# Reshaping a minibinder for NuoE

Our target was the bacterial NADH-quinone oxidoreductase subunit NuoE.

Target sequence: MEQEETLDLAPLYGVLNEYRTQHGAVIPVLQKAQELYGWLPREVLEIVAREMKVPLSQIYGVVTFYSQFYLSRRGRHVCRQCDGTACHVKGASRIIDTVENSLGIKAGETTPDYRVTFEVVYCLGSCGLAPVAMVDDRVVGHLVPESMVKLVNDLE

Starting minibinder: SEQVRMIKEMGREAEEKSRVLIEFLEEVVRREHGHYSEEERRYMRRLIRELEKVRNGVKGLLGMADEASEEDREILRNLKKRIQEEIEYFKSQ

Backbone model:
């Protein structure tokens, strides 16, 4: 369990006050809250739910699915392993398992030192580079578990 | 409104992602002809969980869509219904 620091909530209440006459503007409030804190801590989501009178379950449904929202702090590097069918048939599951084990995190999480966020994504169709991943903004292909672990471990 | 515009954009994202996930599930079904290895069953379960996340996201958007037109809300309701039907279908495979 990662230890959390005490949040300064004054800026959040500033955003809520800014939107007090815009009933139902939950999504813009969530975006601004994320800009303030870099991600969406549970305490922030609970306050938004309470103050805007929206069930927390609805907020979690949205933020869990939509990629613009972060439920964990982000690492300095983001690695996205493709697990679409072309990559899957060429062994992406083993790549995912090996990277998770090497980093000690599950997909969707960030290493405790905030170096790497590891994600699984799904691509349409096959490509000649499968298995493929994105390391930050670079596409890397023809991956095997060992080469992906090396790439990830070399990130500073 | 800013919220309505964002809801419409996020709804399109949900539609596209569900289409891609469904295509991947359909490909697994075609390839395996109903004889799934444990690895393929695990992969199908992962894809179905991703569809469930999309459905839950659409449900969340609907709960925030009071200002959206009835046409826009109906699009989201129909999308949610289609996704749920696909989830039930692939769970039965």

Every structure and binding outcome here was computed, so experiments might tell a different story.

## The second helix

Let's begin with Gly57His, in the binder's second helix, where glycine only grazed the target's Gly61, Val62, Phe65 and Tyr66. Once this substitution was in the sequence, predicted affinity was lower than that of the reference, our name for the best design so far.

Histidine lay against target Val62, Phe65 and Tyr66 and hydrogen-bonded to the Val62 backbone, but binder Ala14 lost touch with Phe65. Perhaps there was too little room for a ring. The starting design remained the reference.

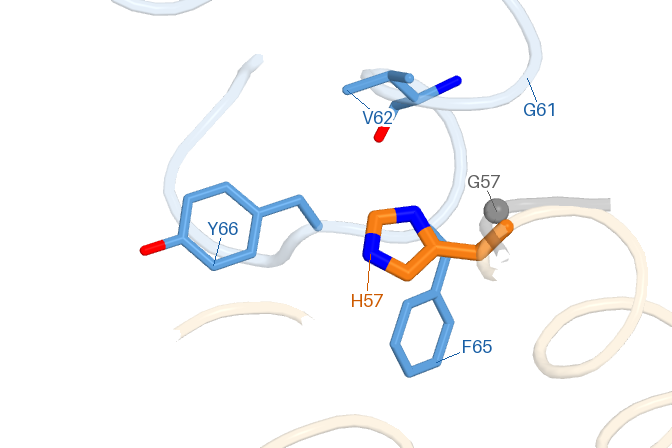
Gly57His beside target Gly61, Val62, Phe65 and Tyr66, with the old residue gray, the new one orange and the target's residues blue. Throughout, dashed lines are the polar contacts of just the one model drawn; the discussion ignores those that don't recur across predictions.

Round two took us to the beginning of that helix with Glu39Met. The glutamate had only brushed target His88. The variant brought no predicted gain and no loss. Methionine scarcely reached target His88 and Ser93, which suggested that this position was too peripheral for its charge to matter much. Glu39 stayed.

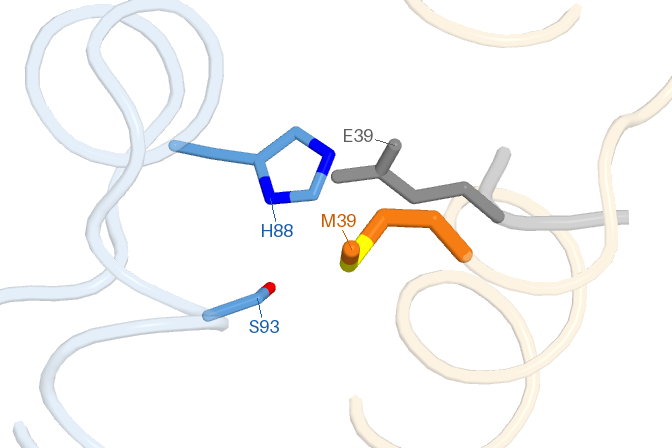
Glu39Met near target His88 and Ser93.

Next came Met64Asn. The methionine rested among the target's Val26, Ile27, Gln58, Ile59 and Val62, a mostly hydrophobic patch. Applied to the reference, the substitution strongly disfavored predicted binding, and it was discarded.

Asparagine held on to Ile27 alone. Over on the binder's first helix, Glu2 left target Pro28, and Gln3 lost its hydrogen bonds to the backbone of target Val26 and Ile27. The long, nonpolar methionine probably anchored this whole end of the binder in a way that a short amide could not.

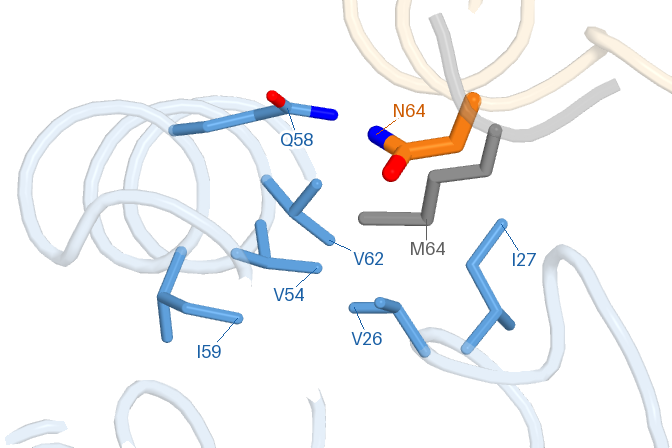
Met64Asn among target Val26, Ile27, Gln58, Ile59 and Val62.

Round four, Gly57Val, returned to the glycine that skimmed target Gly61, Val62, Phe65 and Tyr66. As long as valine was included, the binder was expected to underperform the reference.

Valine did meet Phe65 and Tyr66. But notice that a polar ring and a branched hydrocarbon had now both added contact here and both fared worse. Glycine, which was retained, may have let the helix sit closer to the target.

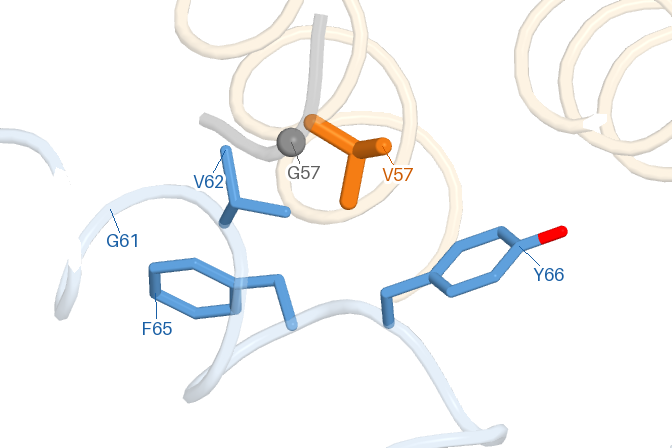
Gly57Val facing target Gly61, Val62, Phe65 and Tyr66.

## Around the target's Thr85 and His88

Glu39Tyr put an aromatic ring in place of the glutamate at the fringe of target His88. When it was introduced, modelled binding held steady, and the reference stood.

Tyrosine lay along target His88, Ser93 and Arg94, with hydrogen bonds to the backbone of His88 and Ser93. You might have expected a benefit from all that, and the contacts did not explain its absence.

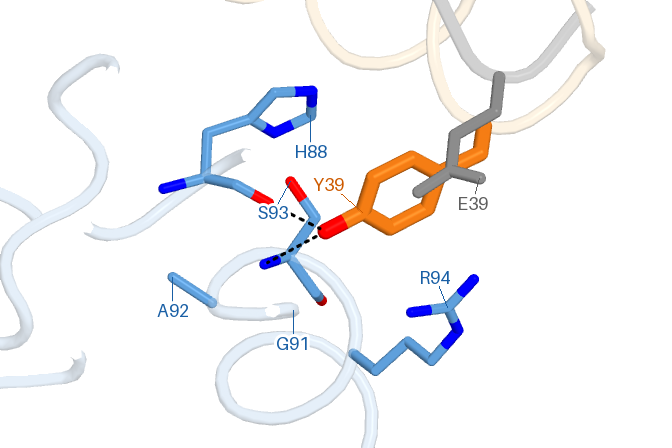
Glu39Tyr with target His88, Ser93 and Arg94.

Round six moved to the first helix with Val28Asn, replacing a valine in glancing contact with target Thr85. With asparagine in the sequence, predicted affinity was essentially unchanged. The new side chain found no lasting partner on the target, although binder Glu40 settled against target His88. Presumably there had been little to lose here. The substitution was not carried forward.

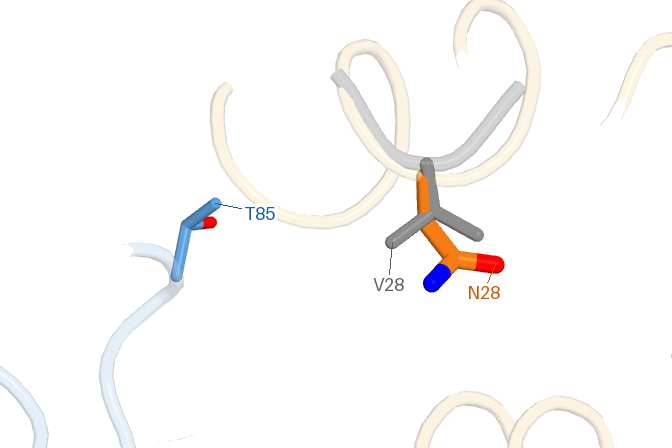
Val28Asn near target Thr85.

A helical turn away came Phe24Asn. The phenylalanine ring leaned on target Gly84, Thr85 and Tyr122. This variant was a keeper, predicted to bind the target better, and it became the reference.

Asparagine stayed against Gly84 and formed hydrogen bonds with both the side chain and the backbone of Thr85. Meanwhile, binder Val20 reached target Tyr122, and binder Val28 closed in on Thr85. A compact amide apparently satisfied polar groups that the ring could only cover, while letting its neighbors approach.

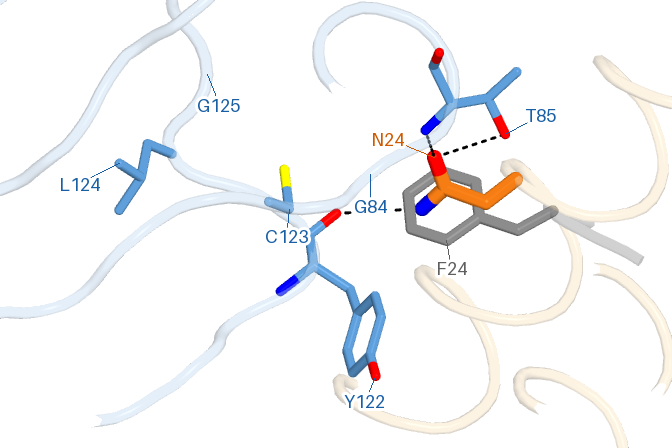
Phe24Asn beside target Gly84, Thr85 and Tyr122.

## The target's stretch from Gln58 to Ser67

On that background, round eight tried Gly60Ala, at a second-helix glycine just within reach of target Gln58 and Val62. Applied to the reference, it favored predicted binding, so the reference now carried Phe24Asn/Gly60Ala.

Alanine nestled against target Gln58 and Gly61. Binder Glu9 gained a hydrogen bond to target Tyr66, binder Met10 reached target Val62, and target Phe65 exchanged binder Val54 for Leu61. The methyl group likely filled a small gap, and alanine's preference for helices may have helped too.

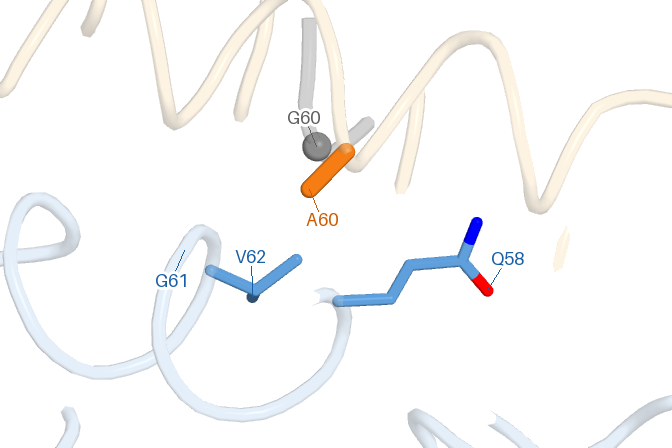
Gly60Ala facing target Gln58, Gly61 and Val62.

Then came Glu13Trp, on the first helix. The glutamate touched target Tyr66 and Ser67, hydrogen-bonding to the serine's side chain and backbone. With tryptophan included, the binder was predicted to track the reference closely.

The indole spread across target Phe65, Tyr66 and Ser67, but the bonds to serine disappeared, as did those from binder Glu9 and Lys17 to the target. Added packing may have roughly repaid the lost polar interactions. Glu13 remained.

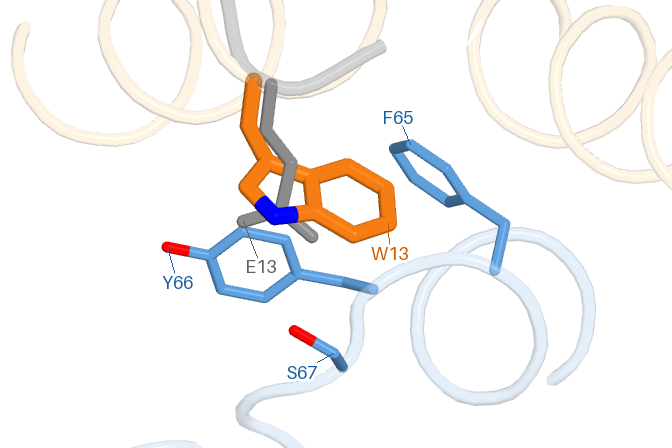
Glu13Trp alongside target Phe65, Tyr66 and Ser67.

## The target's loops at Tyr122 and Gly84

Round ten, Glu50Thr, shortened a second-helix side chain that lay against target Tyr122. When it entered the reference, computed binding declined, so glutamate was kept. Threonine hardly reached the tyrosine. The likely problem was lost length, though a side chain that branches so near the backbone also tends to suit helices poorly.

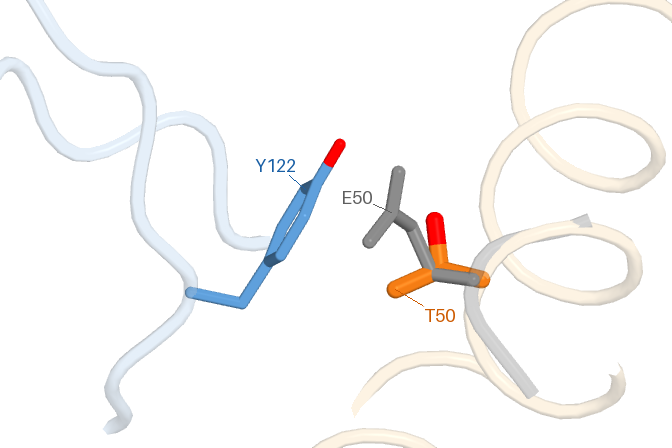
Glu50Thr near target Tyr122.

Asn24Met came next. In the current reference, the asparagine touched target Gly84 and hydrogen-bonded to Thr85, and also to the backbone of target Tyr122. Once methionine took its place, predicted affinity was lower.

Methionine contacted Gly84 and Tyr122 but made none of those hydrogen bonds. Like the original phenylalanine, it seemed to offer nonpolar bulk where polar groups needed a partner. Asn24 stayed.

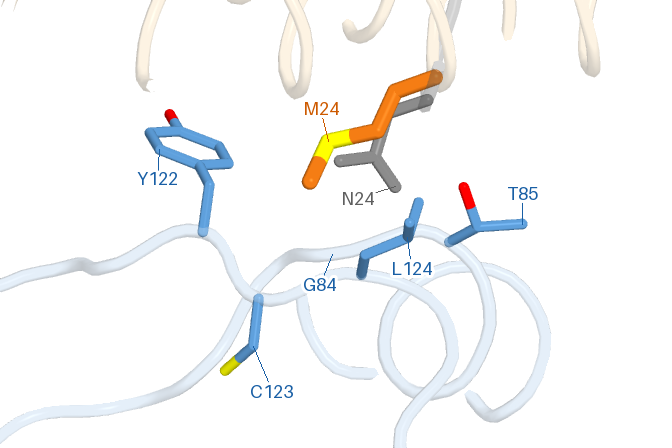
Asn24Met among target Gly84, Thr85 and Tyr122.

Round twelve was Leu47Asn, at another second-helix residue resting on target Tyr122. This variant was one to drop, with weaker predicted binding. Asparagine kept only a faint contact with the ring, which probably needed leucine's hydrocarbon surface. So the same amide that suited binder position 24 did not suit another position near the same tyrosine.

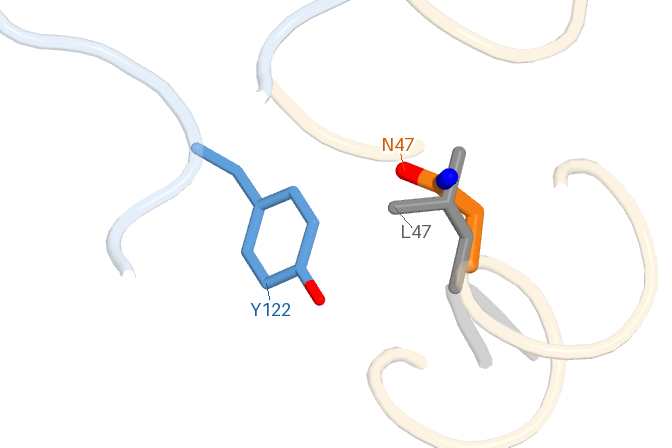
Leu47Asn beside target Tyr122.

One turn along, we had Tyr43Thr. The binder's tyrosine sat against target Asp83, Thr85 and His88, hydrogen-bonding to the backbone of Asp83 and Thr85 and to the Thr85 side chain. Applied to the reference, the substitution disfavored modelled binding and was set aside.

Threonine merely grazed His88. Binder Asn24 also lost part of its hydrogen bonding, and binder Arg31 left target Val89. Both tyrosine and threonine carry a hydroxyl, but the ring was presumably needed to deliver it and to pack along the way.

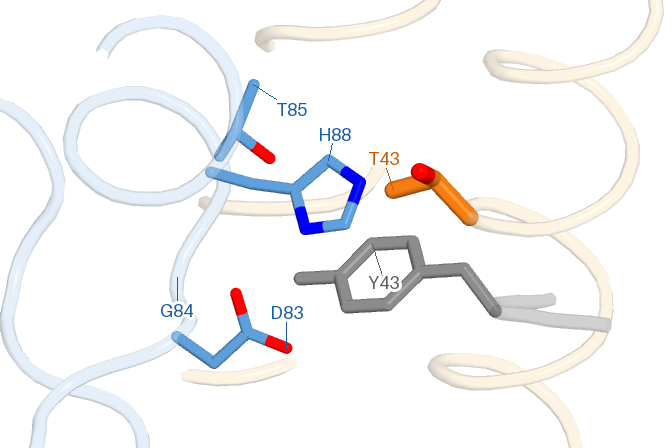
Tyr43Thr with target Asp83, Gly84, Thr85 and His88.

Asn24Gln added a methylene to the amide that engaged target Gly84, Thr85 and Tyr122. As long as glutamine was there, the binder was expected to fall short of the reference, which kept its asparagine.

Glutamine preserved the Gly84 contact and some bonding to Thr85, but its side chain no longer bonded to the Thr85 hydroxyl or the Tyr122 backbone. With the chemistry so similar, that pointed to length as the difficulty.

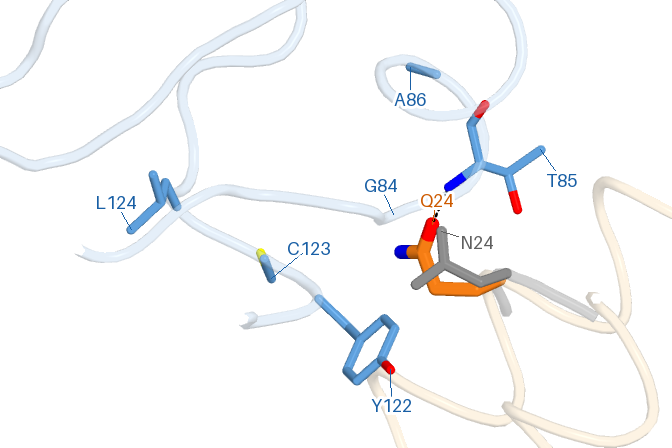
Asn24Gln near target Gly84, Thr85 and Tyr122.

## Along the first helix

Round fifteen, Met6Tyr, replaced a methionine lying across target Ile27, Pro28 and Gln31. When tyrosine was introduced, predicted binding held steady, and the reference did not change.

The ring covered the same residues, so this patch appeared to accept either kind of bulky side chain. Binder Asn24 lost its bond to the target's Tyr122 backbone without evident cost, a reason not to give that bond too much weight.

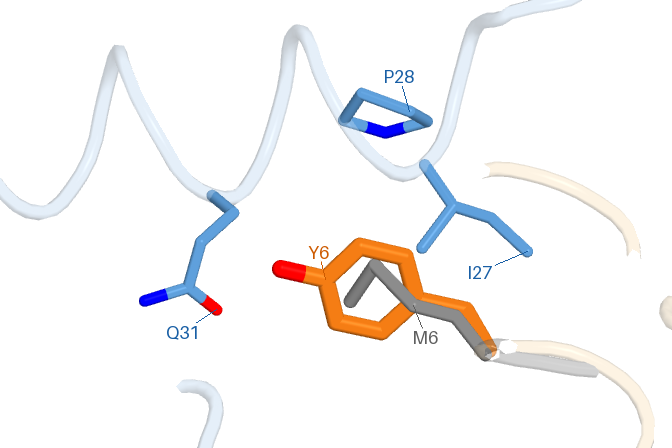
Met6Tyr beside target Ile27, Pro28 and Gln31.

Asn24Glu placed an acid where the neutral amide met target Gly84, Thr85 and Tyr122. Once it was in the sequence, computed affinity was lower, and asparagine again stayed.

Glutamate kept the Gly84 contact and the hydrogen bonds with Thr85, while losing the one to the Tyr122 backbone. Those contacts hardly explained the result. Extra length, or the cost of partly burying a charge, may have been responsible.

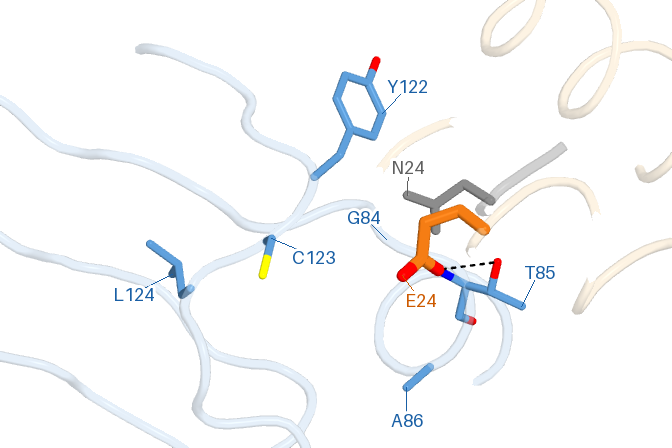
Asn24Glu facing target Gly84, Thr85 and Tyr122.

Round seventeen tried Lys17Trp, at a lysine that hydrogen-bonded to the backbone of target Phe65. The variant was predicted to bind worse and was dropped.

Tryptophan touched target Phe65 and Tyr122 but gave up that bond, and binder Met10 slipped away from target Val62 and Phe69. The same bond had vanished harmlessly with Glu13Trp, so the indole's bulk may also have disturbed the fit.

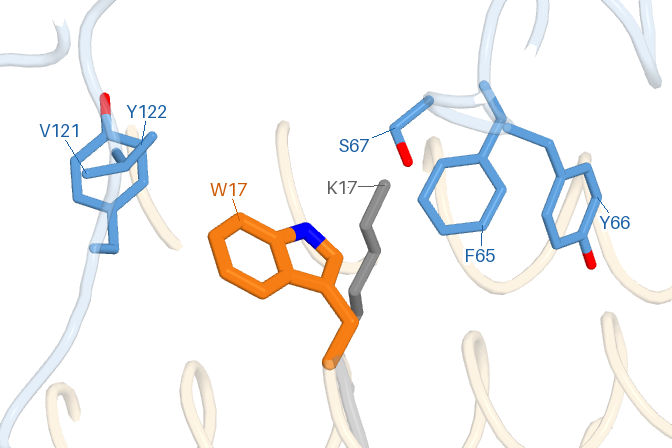
Lys17Trp with target Phe65, Tyr66 and Tyr122.

## The whole interface

The best design overall was Phe24Asn/Gly60Ala, with a confidently modelled interface and better predicted binding than the start.

Final sequence: SEQVRMIKEMGREAEEKSRVLIENLEEVVRREHGHYSEEERRYMRRLIRELEKVRNGVKALLGMADEASEEDREILRNLKKRIQEEIEYFKSQ

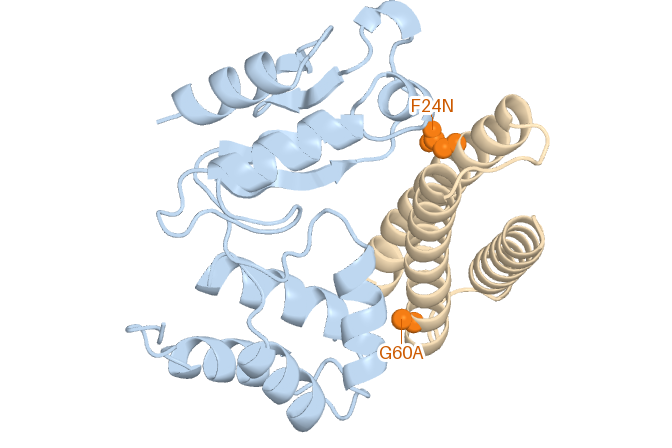
The final complex, with the target pale blue, the binder pale orange and the side chains of Phe24Asn/Gly60Ala as orange spheres.

So what did this target want from a binder? At one end, the predictions favored a long, hydrophobic side chain at binder position 64, against target Val26, Ile27 and Val62. Putting asparagine there caused the largest predicted loss. Nearby they favored small binder residues: alanine at 60, and glycine over histidine or valine at 57.

Around target Thr85, they favored a short, neutral amide at binder position 24, where asparagine beat phenylalanine, methionine, glutamine and glutamate, along with tyrosine's ring and hydroxyl at 43. Target Tyr122 was better served by the binder's Leu47 and Glu50 than by the polar asparagine and shorter threonine tried there, and binder position 17 did better with lysine than with tryptophan.

Binder positions 6, 13, 28 and 39 tolerated the substitutions tried, without benefit. The predictions argued against shortening the side chains that reached the target from positions 43, 50 and 64, and against adding bulk simply to gain contact.